# Substitutions in an antibody Fv directed at a Lar-family restriction alleviation protein

The Fv covered a short helix, the loop that follows it, and neighboring strands and loops on a Lar-family restriction alleviation protein from Bacillota. All structures were predicted, and every binding outcome was inferred from them without measurement.

Target sequence: MIYCPFCDGQGVINKATIKGTEVILYICDERDTVWKDTDITEDNCDNFESVMNTLGRKALWSELTDVERL

Starting Fv: VH: QVQLVQSGAEVKKPGASVKVSCKGSGYTLTGYLIHWVRQAPGQRLEWIGEIIPYNGKTKYNQKFKGRVTLTVDISASTAYMELSSLRSEDTAVYYCARDEHEGYQLFAIWGQGTLVTVSS VL: DVVMTQSPLSLPVTPGEPASISCRSSQSLLSNWGVNTLNWYLQKPGQSPQLLIYGASKRASGVPDRFSGSGSGTDFTLKISRVEAEDVGVYYCMQFTVDSRTFGQGTKVEIK

Structure prediction before any mutation:
Amino acid sequence: MIYCPFCDGQGVINKATIKGTEVILYICDERDTVWKDTDITEDNCDNFESVMNTLGRKALWSELTDVERL
Amino acid sequence: QVQLVQSGAEVKKPGASVKVSCKGSGYTLTGYLIHWVRQAPGQRLEWIGEIIPYNGKTKYNQKFKGRVTLTVDISASTAYMELSSLRSEDTAVYYCARDEHEGYQLFAIWGQGTLVTVSS
Amino acid sequence: DVVMTQSPLSLPVTPGEPASISCRSSQSLLSNWGVNTLNWYLQKPGQSPQLLIYGASKRASGVPDRFSGSGSGTDFTLKISRVEAEDVGVYYCMQFTVDSRTFGQGTKVEIK
Repeated sequence: MIYCPFCDGQGVINKATIKGTEVILYICDERDTVWKDTDITEDNCDNFESVMNTLGRKALWSELTDVERL
Repeated sequence: QVQLVQSGAEVKKPGASVKVSCKGSGYTLTGYLIHWVRQAPGQRLEWIGEIIPYNGKTKYNQKFKGRVTLTVDISASTAYMELSSLRSEDTAVYYCARDEHEGYQLFAIWGQGTLVTVSS
Repeated sequence: DVVMTQSPLSLPVTPGEPASISCRSSQSLLSNWGVNTLNWYLQKPGQSPQLLIYGASKRASGVPDRFSGSGSGTDFTLKISRVEAEDVGVYYCMQFTVDSRTFGQGTKVEIK
């Protein structure tokens, strides 16, 4: 398992695809924090709502598919 | 059939406000972001802002410096754009537009446009 | 602010011949997620704009395959392989970032 650096070992990183696209996010299941790949640090993250709204999408997990815990 | 139907043309004097409506049909309003875009005569398209209907959060083009307010009335399936302190250069056709949930197709569906004329 | 620059601004064409429109941005539009945050729109005379291409190269539903988009980063191209009379109008590129959406000046395509 890969753990979120902001959650004191509580958040698990999931790999997910934005529905209807080829875009992959790595997302913490306890926070609104996403990464582009498995190189997960405090310095290279983004905000889930910010990313999704930029793409004209709702910031909801129902917009994700193929969710896989790492 | 998904449609965005806007309110009719408006004639305003400088300093007044205008509120344009955008009624959505054939879909659930809360499922999609709504954008507002304008086009002055002979000019390029210009994004005004967007609203997320399910939580009411907005983003605005800084050019409008607090003169614009975007709102939604979920029960009426209608989005609104209000522009205050009107100037003659605000004369334009105002459009609402919706994204498409498949992919990331921004501004996939457009309203018919609302002409706002600001003249003394 | 992201500046979008189109060329040419006016493009007279002969039906049946190819057309090419350039769009440049003042900064890279390739997001961390591998998406080129650039779309193309057509506004036919007297009509609302319509989406043609999203993500630089993906055709929107119902858009004929004579339209294609290419490019990445700062330089983008819309091509029409064989122009038809119905293709006249003003073509706009648009960038979309977290904070803004900015259109180019438009390219007016007309039959000569």

Residues are numbered sequentially along each chain, not by an antibody convention. Each step was made on, and compared with, the best variant up to that point, called the working design.

## 1. Heavy-chain L33F

Heavy-chain Leu33, in CDR-H1, only grazed target Asn53, Gly56 and Arg57. L33F was predicted to strengthen binding and entered the working design. The phenylalanine packed against these residues and target Lys58, suggesting that a broad, flat ring suited the end of the helix. Light-chain Val98 also gained a backbone hydrogen bond to target Thr54, although some packing was lost elsewhere.

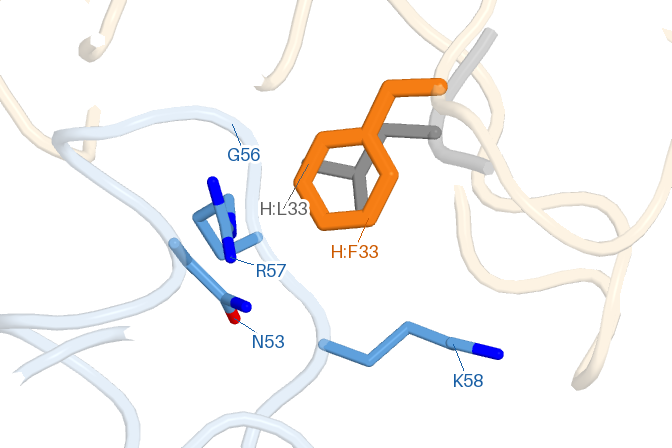
Heavy-chain L33F, with the old side chain in gray, the new one in orange, and target Asn53, Gly56, Arg57 and Lys58 in blue. Throughout, dashed lines are the polar contacts of just the one model drawn; the text goes by what most predictions agree on, which may be fewer bonds.

## 2. Light-chain N32R and W33K

In CDR-L1, light-chain Asn32 hydrogen-bonded to target Asp46, while Trp33 lay against target Val23, Leu25, Lys36, Asp46 and Val51. Together, N32R and W33K underperformed severely in silico and were dropped. No reliable complex was obtained. Flexible, charged side chains probably suited this partly hydrophobic patch poorly despite the nearby aspartate, though their effects were not separated.

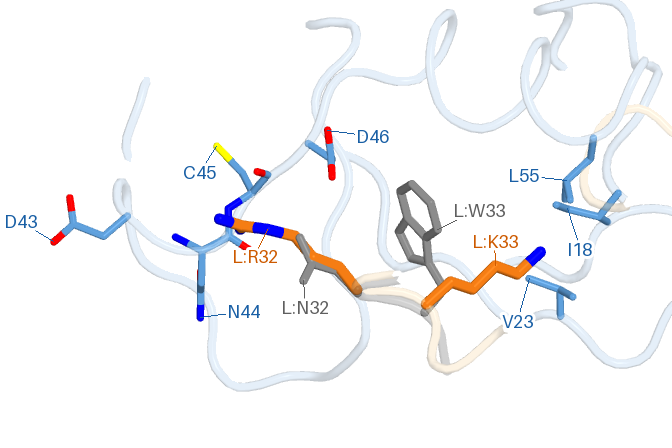
Light-chain N32R and W33K, overlaid on the earlier pose near target Val23, Asp43, Asp46 and Leu55.

## 3. Heavy-chain H101W

Heavy-chain His101, in CDR-H3, rested on target Arg57 and hydrogen-bonded to it through the backbone. H101W was computed to be unfavorable, so histidine stayed. Tryptophan preserved these interactions and also reached target Lys19 and Gly20, so the contacts did not explain the decline.

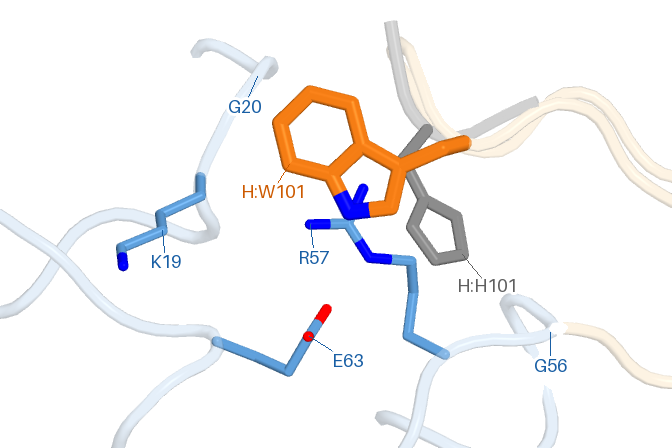
Heavy-chain H101W beside target Lys19, Gly20 and Arg57.

## 4. Heavy-chain L106G

L106G removed the side chain of heavy-chain Leu106, a CDR-H3 residue in contact with target Leu55. It was predicted to weaken binding greatly and was not kept. The variant could not be placed on the target with confidence. Besides giving up a hydrophobic contact, glycine may have made the loop too flexible.

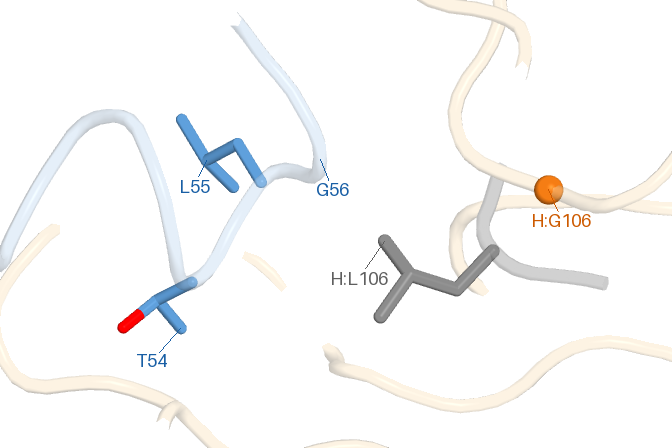
Heavy-chain L106G with target Thr54, Leu55 and Gly56.

## 5. Heavy-chain L106T

L106T replaced the same leucine, against target Leu55, with a small, branched, polar residue. Predicted binding was essentially unchanged, and leucine was retained. Threonine only brushed target Thr54 and Leu55. Heavy-chain Asp99 and His101 gained contacts with target Gly56, while light-chain Val98 lost those with target Ser50 and Thr54. This tolerance suggested that glycine's penalty owed more to loop shape than to lost packing.

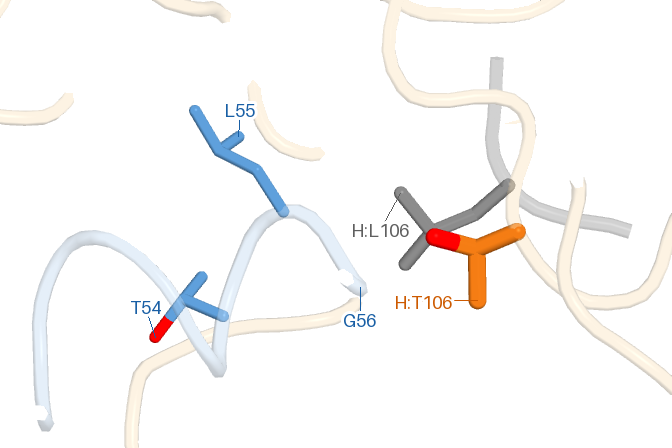
Heavy-chain L106T with target Thr54, Leu55 and Gly56.

## 6. Heavy-chain H101W and light-chain N32H

This step combined H101W, at the heavy-chain contact with target Arg57, and N32H, at the light-chain hydrogen bond to target Asp46. The pair was computed to be highly unfavorable and was discarded. No dependable binding pose emerged. H101W alone had done less harm, which implied a further cost from replacing the asparagine.

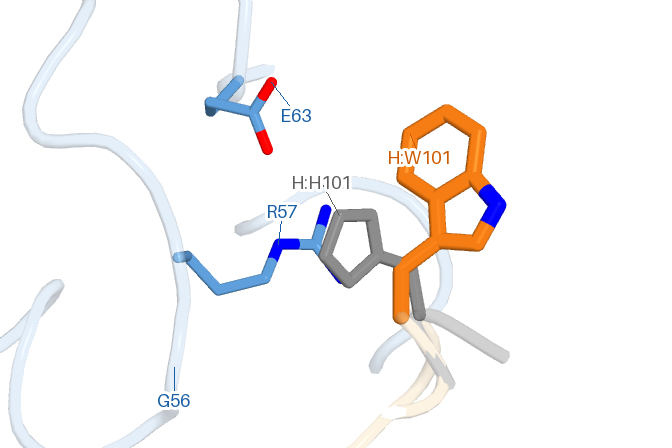
Heavy-chain H101W, overlaid on the earlier pose near target Gly56, Arg57 and Glu63.

## 7. Heavy-chain Y54D and light-chain F96I

Heavy-chain Tyr54 (CDR-H2) leaned on target Lys58, and light-chain Phe96 (CDR-L3) on target Thr54. With Y54D and F96I, the Fv underperformed by a wide margin in silico, and neither was kept. Its position on the target was uncertain. Loss of either ring could have been responsible, and an acid near the lysine evidently did not compensate.

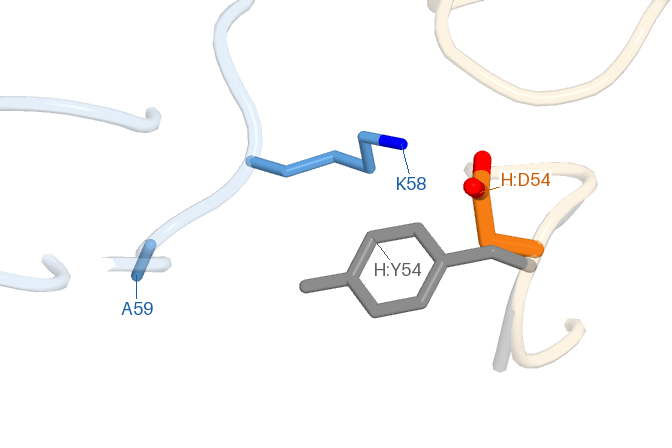
Heavy-chain Y54D, overlaid on the earlier pose beside target Lys58 and Ala59.

## 8. Heavy-chain Y104F and light-chain W33Y

Heavy-chain Tyr104, in CDR-H3, touched target Leu55, and light-chain Trp33 covered target Val23, Leu25, Lys36, Asp46 and Val51. The variant with Y104F and W33Y outperformed the working design in silico and replaced it.

Heavy-chain Phe104 contacted target Val23 as well as Leu55. Light-chain Tyr33 exchanged target Val23 for Trp35 and added a hydrogen bond to target Asp46, while light-chain Asn32 reached target Lys36. Phenylalanine plausibly suited its nonpolar neighbors, and tyrosine a site with a polar edge, but neither substitution could be credited alone.

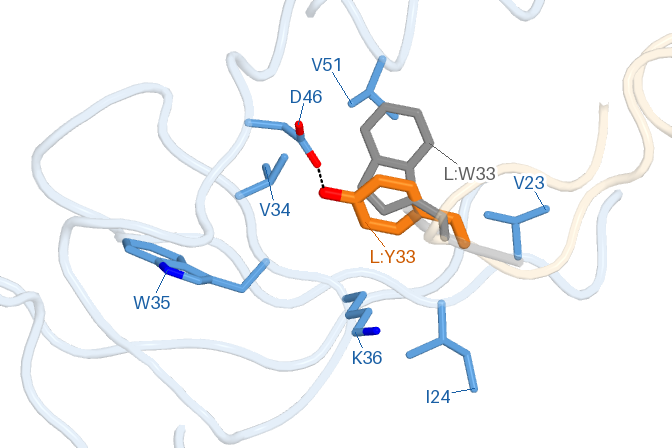
Light-chain W33Y among target Val23, Trp35, Lys36, Asp46 and Val51.

## 9. Heavy-chain F33Y and E102L

F33Y added a hydroxyl to the heavy-chain ring lying on target Asn53 and Gly56 to Lys58. E102L replaced a CDR-H3 glutamate that skimmed target Gly20. The combination was predicted to weaken binding sharply and was rejected. The complex was too uncertain to interpret. Either a crowded hydroxyl or the loss of negative charge near a basic target loop might have contributed.

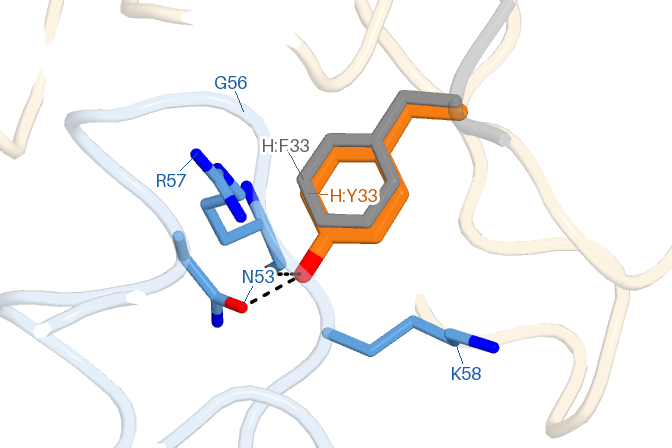
Heavy-chain F33Y with target Asn53, Gly56, Arg57 and Lys58.

## 10. Light-chain Y33A

Light-chain Tyr33 packed against target Leu25, Trp35, Lys36, Asp46 and Val51 and hydrogen-bonded to the aspartate. Truncation by Y33A was computed to be strongly unfavorable, and tyrosine remained. No well-defined pose was found. Alanine presumably could not span a patch that both tryptophan and tyrosine had covered.

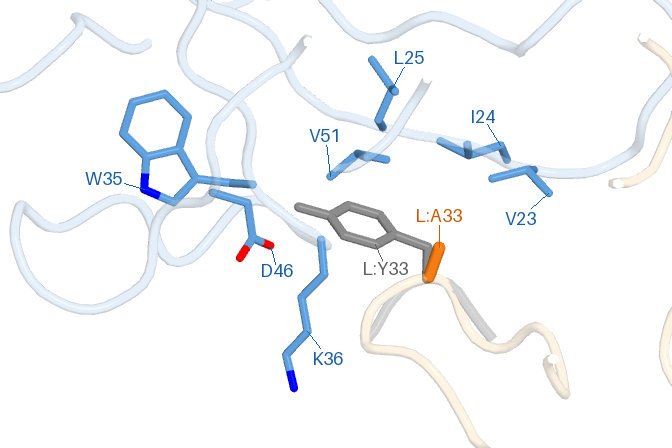
Light-chain Y33A, overlaid on the earlier pose near target Leu25, Trp35, Lys36, Asp46 and Val51.

## 11. Light-chain T37L

Light-chain Thr37, in CDR-L1, had no consistent contact with the target. T37L was computed to be about neutral and was not adopted. Leucine reached target Thr54, but light-chain Phe96 and Val98 lost their interactions with that residue, so gains and losses may have canceled.

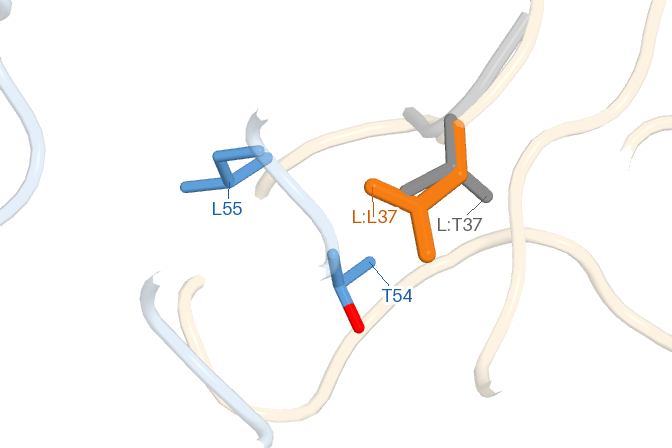
Light-chain T37L beside target Thr54 and Leu55.

## 12. Heavy-chain H101L and light-chain F96H

Heavy-chain His101 contacted target Arg57, and light-chain Phe96 contacted target Thr54. Introduced together, H101L and F96H greatly underperformed in silico, leaving the working design as it was. No trustworthy pose was available to explain the result. Each site may have preferred its original ring, but the two effects could not be distinguished.

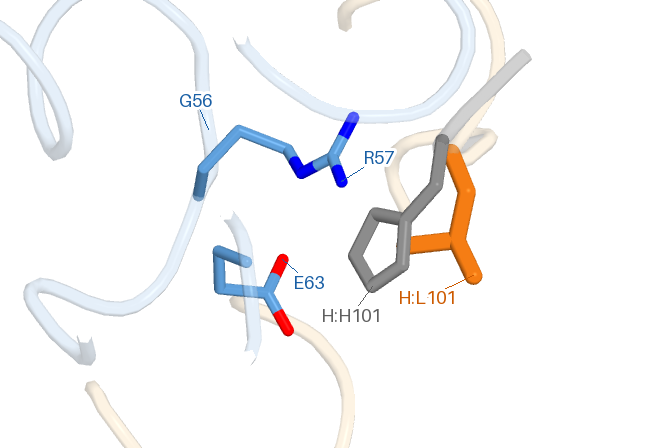
Heavy-chain H101L, overlaid on the earlier pose near target Gly56, Arg57 and Glu63.

## 13. Heavy-chain G31D

Heavy-chain Gly31, in CDR-H1, made only glancing contact with target Lys58. G31D was computed to be favorable and was carried forward. The aspartate formed a salt bridge with the lysine, the likely source of the gain. Heavy-chain Phe104 also reached target Thr21, and light-chain Phe96 shifted from target Thr54 to Leu55, where heavy-chain Leu106 loosened its contact.

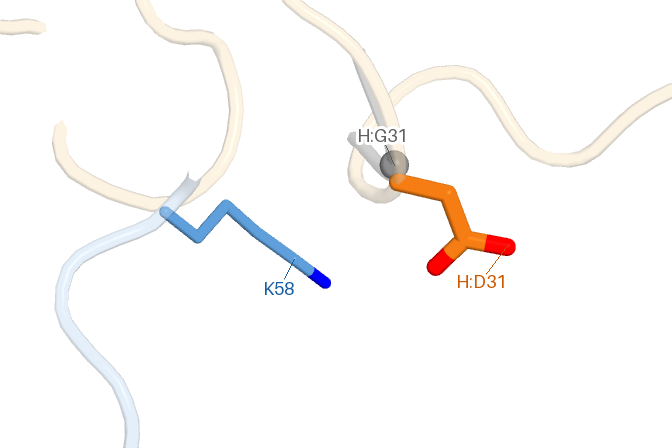
Heavy-chain G31D next to target Lys58.

## 14. Heavy-chain K57S and L106P

Heavy-chain Lys57, in CDR-H2, formed a salt bridge with target Glu49, whereas heavy-chain Leu106 now scarcely met target Leu55. K57S with L106P was predicted to weaken binding substantially and was set aside. Neither new residue held a steady contact, and light-chain Arg101 lost its hydrogen bonds to the backbone of target Asn53 and Thr54. The missing charge pair, a proline-distorted CDR-H3, or both could have been the cause.

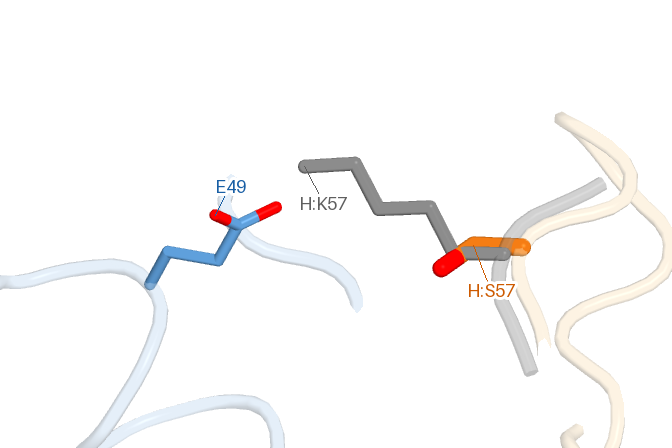
Heavy-chain K57S next to target Glu49.

## 15. Heavy-chain F33H

F33H put a smaller, polar ring in place of heavy-chain Phe33, which covered target Asn53, Gly56, Arg57 and Lys58. The variant underperformed heavily in silico and was not retained. Histidine kept only the contact with target Asn53. Despite some new CDR-H3 contacts, heavy-chain Tyr54 left target Lys58 and Leu60, and heavy-chain Gly103 lost its backbone hydrogen bond with target Gly20. Phenylalanine thus appeared to help seat the neighboring loops.

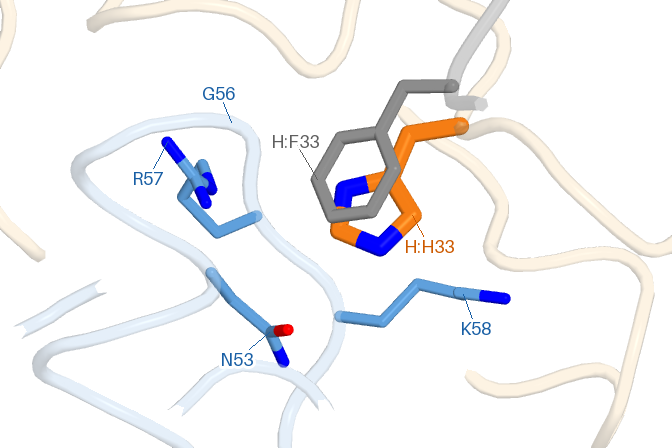
Heavy-chain F33H with target Asn53, Gly56, Arg57 and Lys58.

## 16. Heavy-chain F33Q

F33Q exchanged the same ring, on target Asn53 and Gly56 to Lys58, for a flexible amide. It was computed to be very unfavorable, and phenylalanine was kept. Glutamine touched target Asn53 and hydrogen-bonded to its backbone, but the same contacts of heavy-chain Tyr54 and Gly103 disappeared. New hydrogen bonds, including one from heavy-chain Asn55 to target Glu49, apparently could not replace broad nonpolar packing.

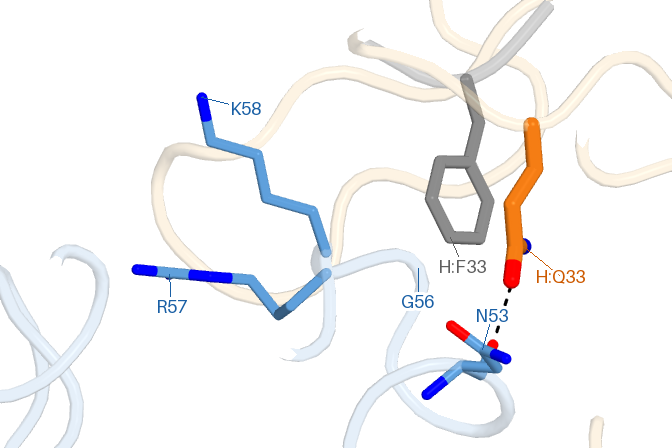
Heavy-chain F33Q with target Asn53, Gly56, Arg57 and Lys58.

## Final design and preferences of the target

The best variant was the working design from step 13, carrying heavy-chain G31D, L33F and Y104F and light-chain W33Y. It far outperformed the starting Fv in silico, and its interface was predicted with confidence.

Final Fv: VH: QVQLVQSGAEVKKPGASVKVSCKGSGYTLTDYFIHWVRQAPGQRLEWIGEIIPYNGKTKYNQKFKGRVTLTVDISASTAYMELSSLRSEDTAVYYCARDEHEGFQLFAIWGQGTLVTVSS VL: DVVMTQSPLSLPVTPGEPASISCRSSQSLLSNYGVNTLNWYLQKPGQSPQLLIYGASKRASGVPDRFSGSGSGTDFTLKISRVEAEDVGVYYCMQFTVDSRTFGQGTKVEIK

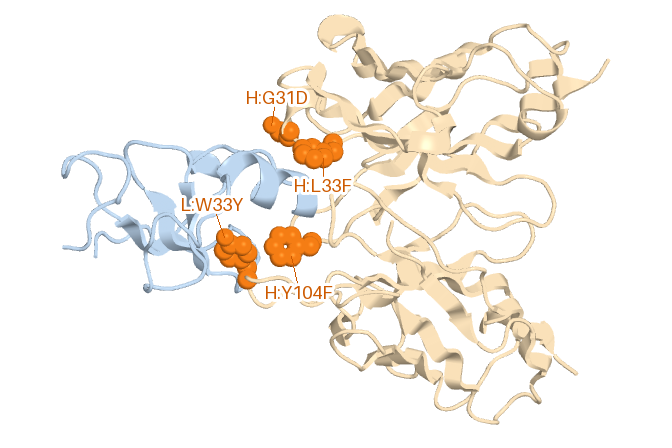
The final complex, with the target in pale blue, the Fv in pale orange, and side chains that differ from the start as orange spheres.

The predictions favored aromatic side chains around the target helix. Heavy-chain position 33 preferred phenylalanine over leucine, histidine or glutamine against target Asn53 and Gly56 to Lys58. Light-chain position 33 called for a large ring over target Leu25 and Val51, with tyrosine also bonding to target Asp46. Heavy-chain Phe104 and light-chain Phe96 met target Leu55, and heavy-chain Tyr54 lay on target Lys58 and Leu60, although these positions were varied only in combination with others.

Polar interactions completed the modelled interface. An acid at heavy-chain position 31 was favored opposite target Lys58, and heavy-chain Lys57 paired with target Glu49. Heavy-chain His101 and Gly103 made backbone hydrogen bonds to target Arg57 and Gly20, respectively, while light-chain Asp99 and Arg101 bonded to the target helix.

The predictions argued against trading the aromatic anchors for small or strongly polar residues, and against tryptophan at heavy-chain position 101. Heavy-chain position 106 accepted leucine or threonine, but glycine, and possibly proline, was best avoided.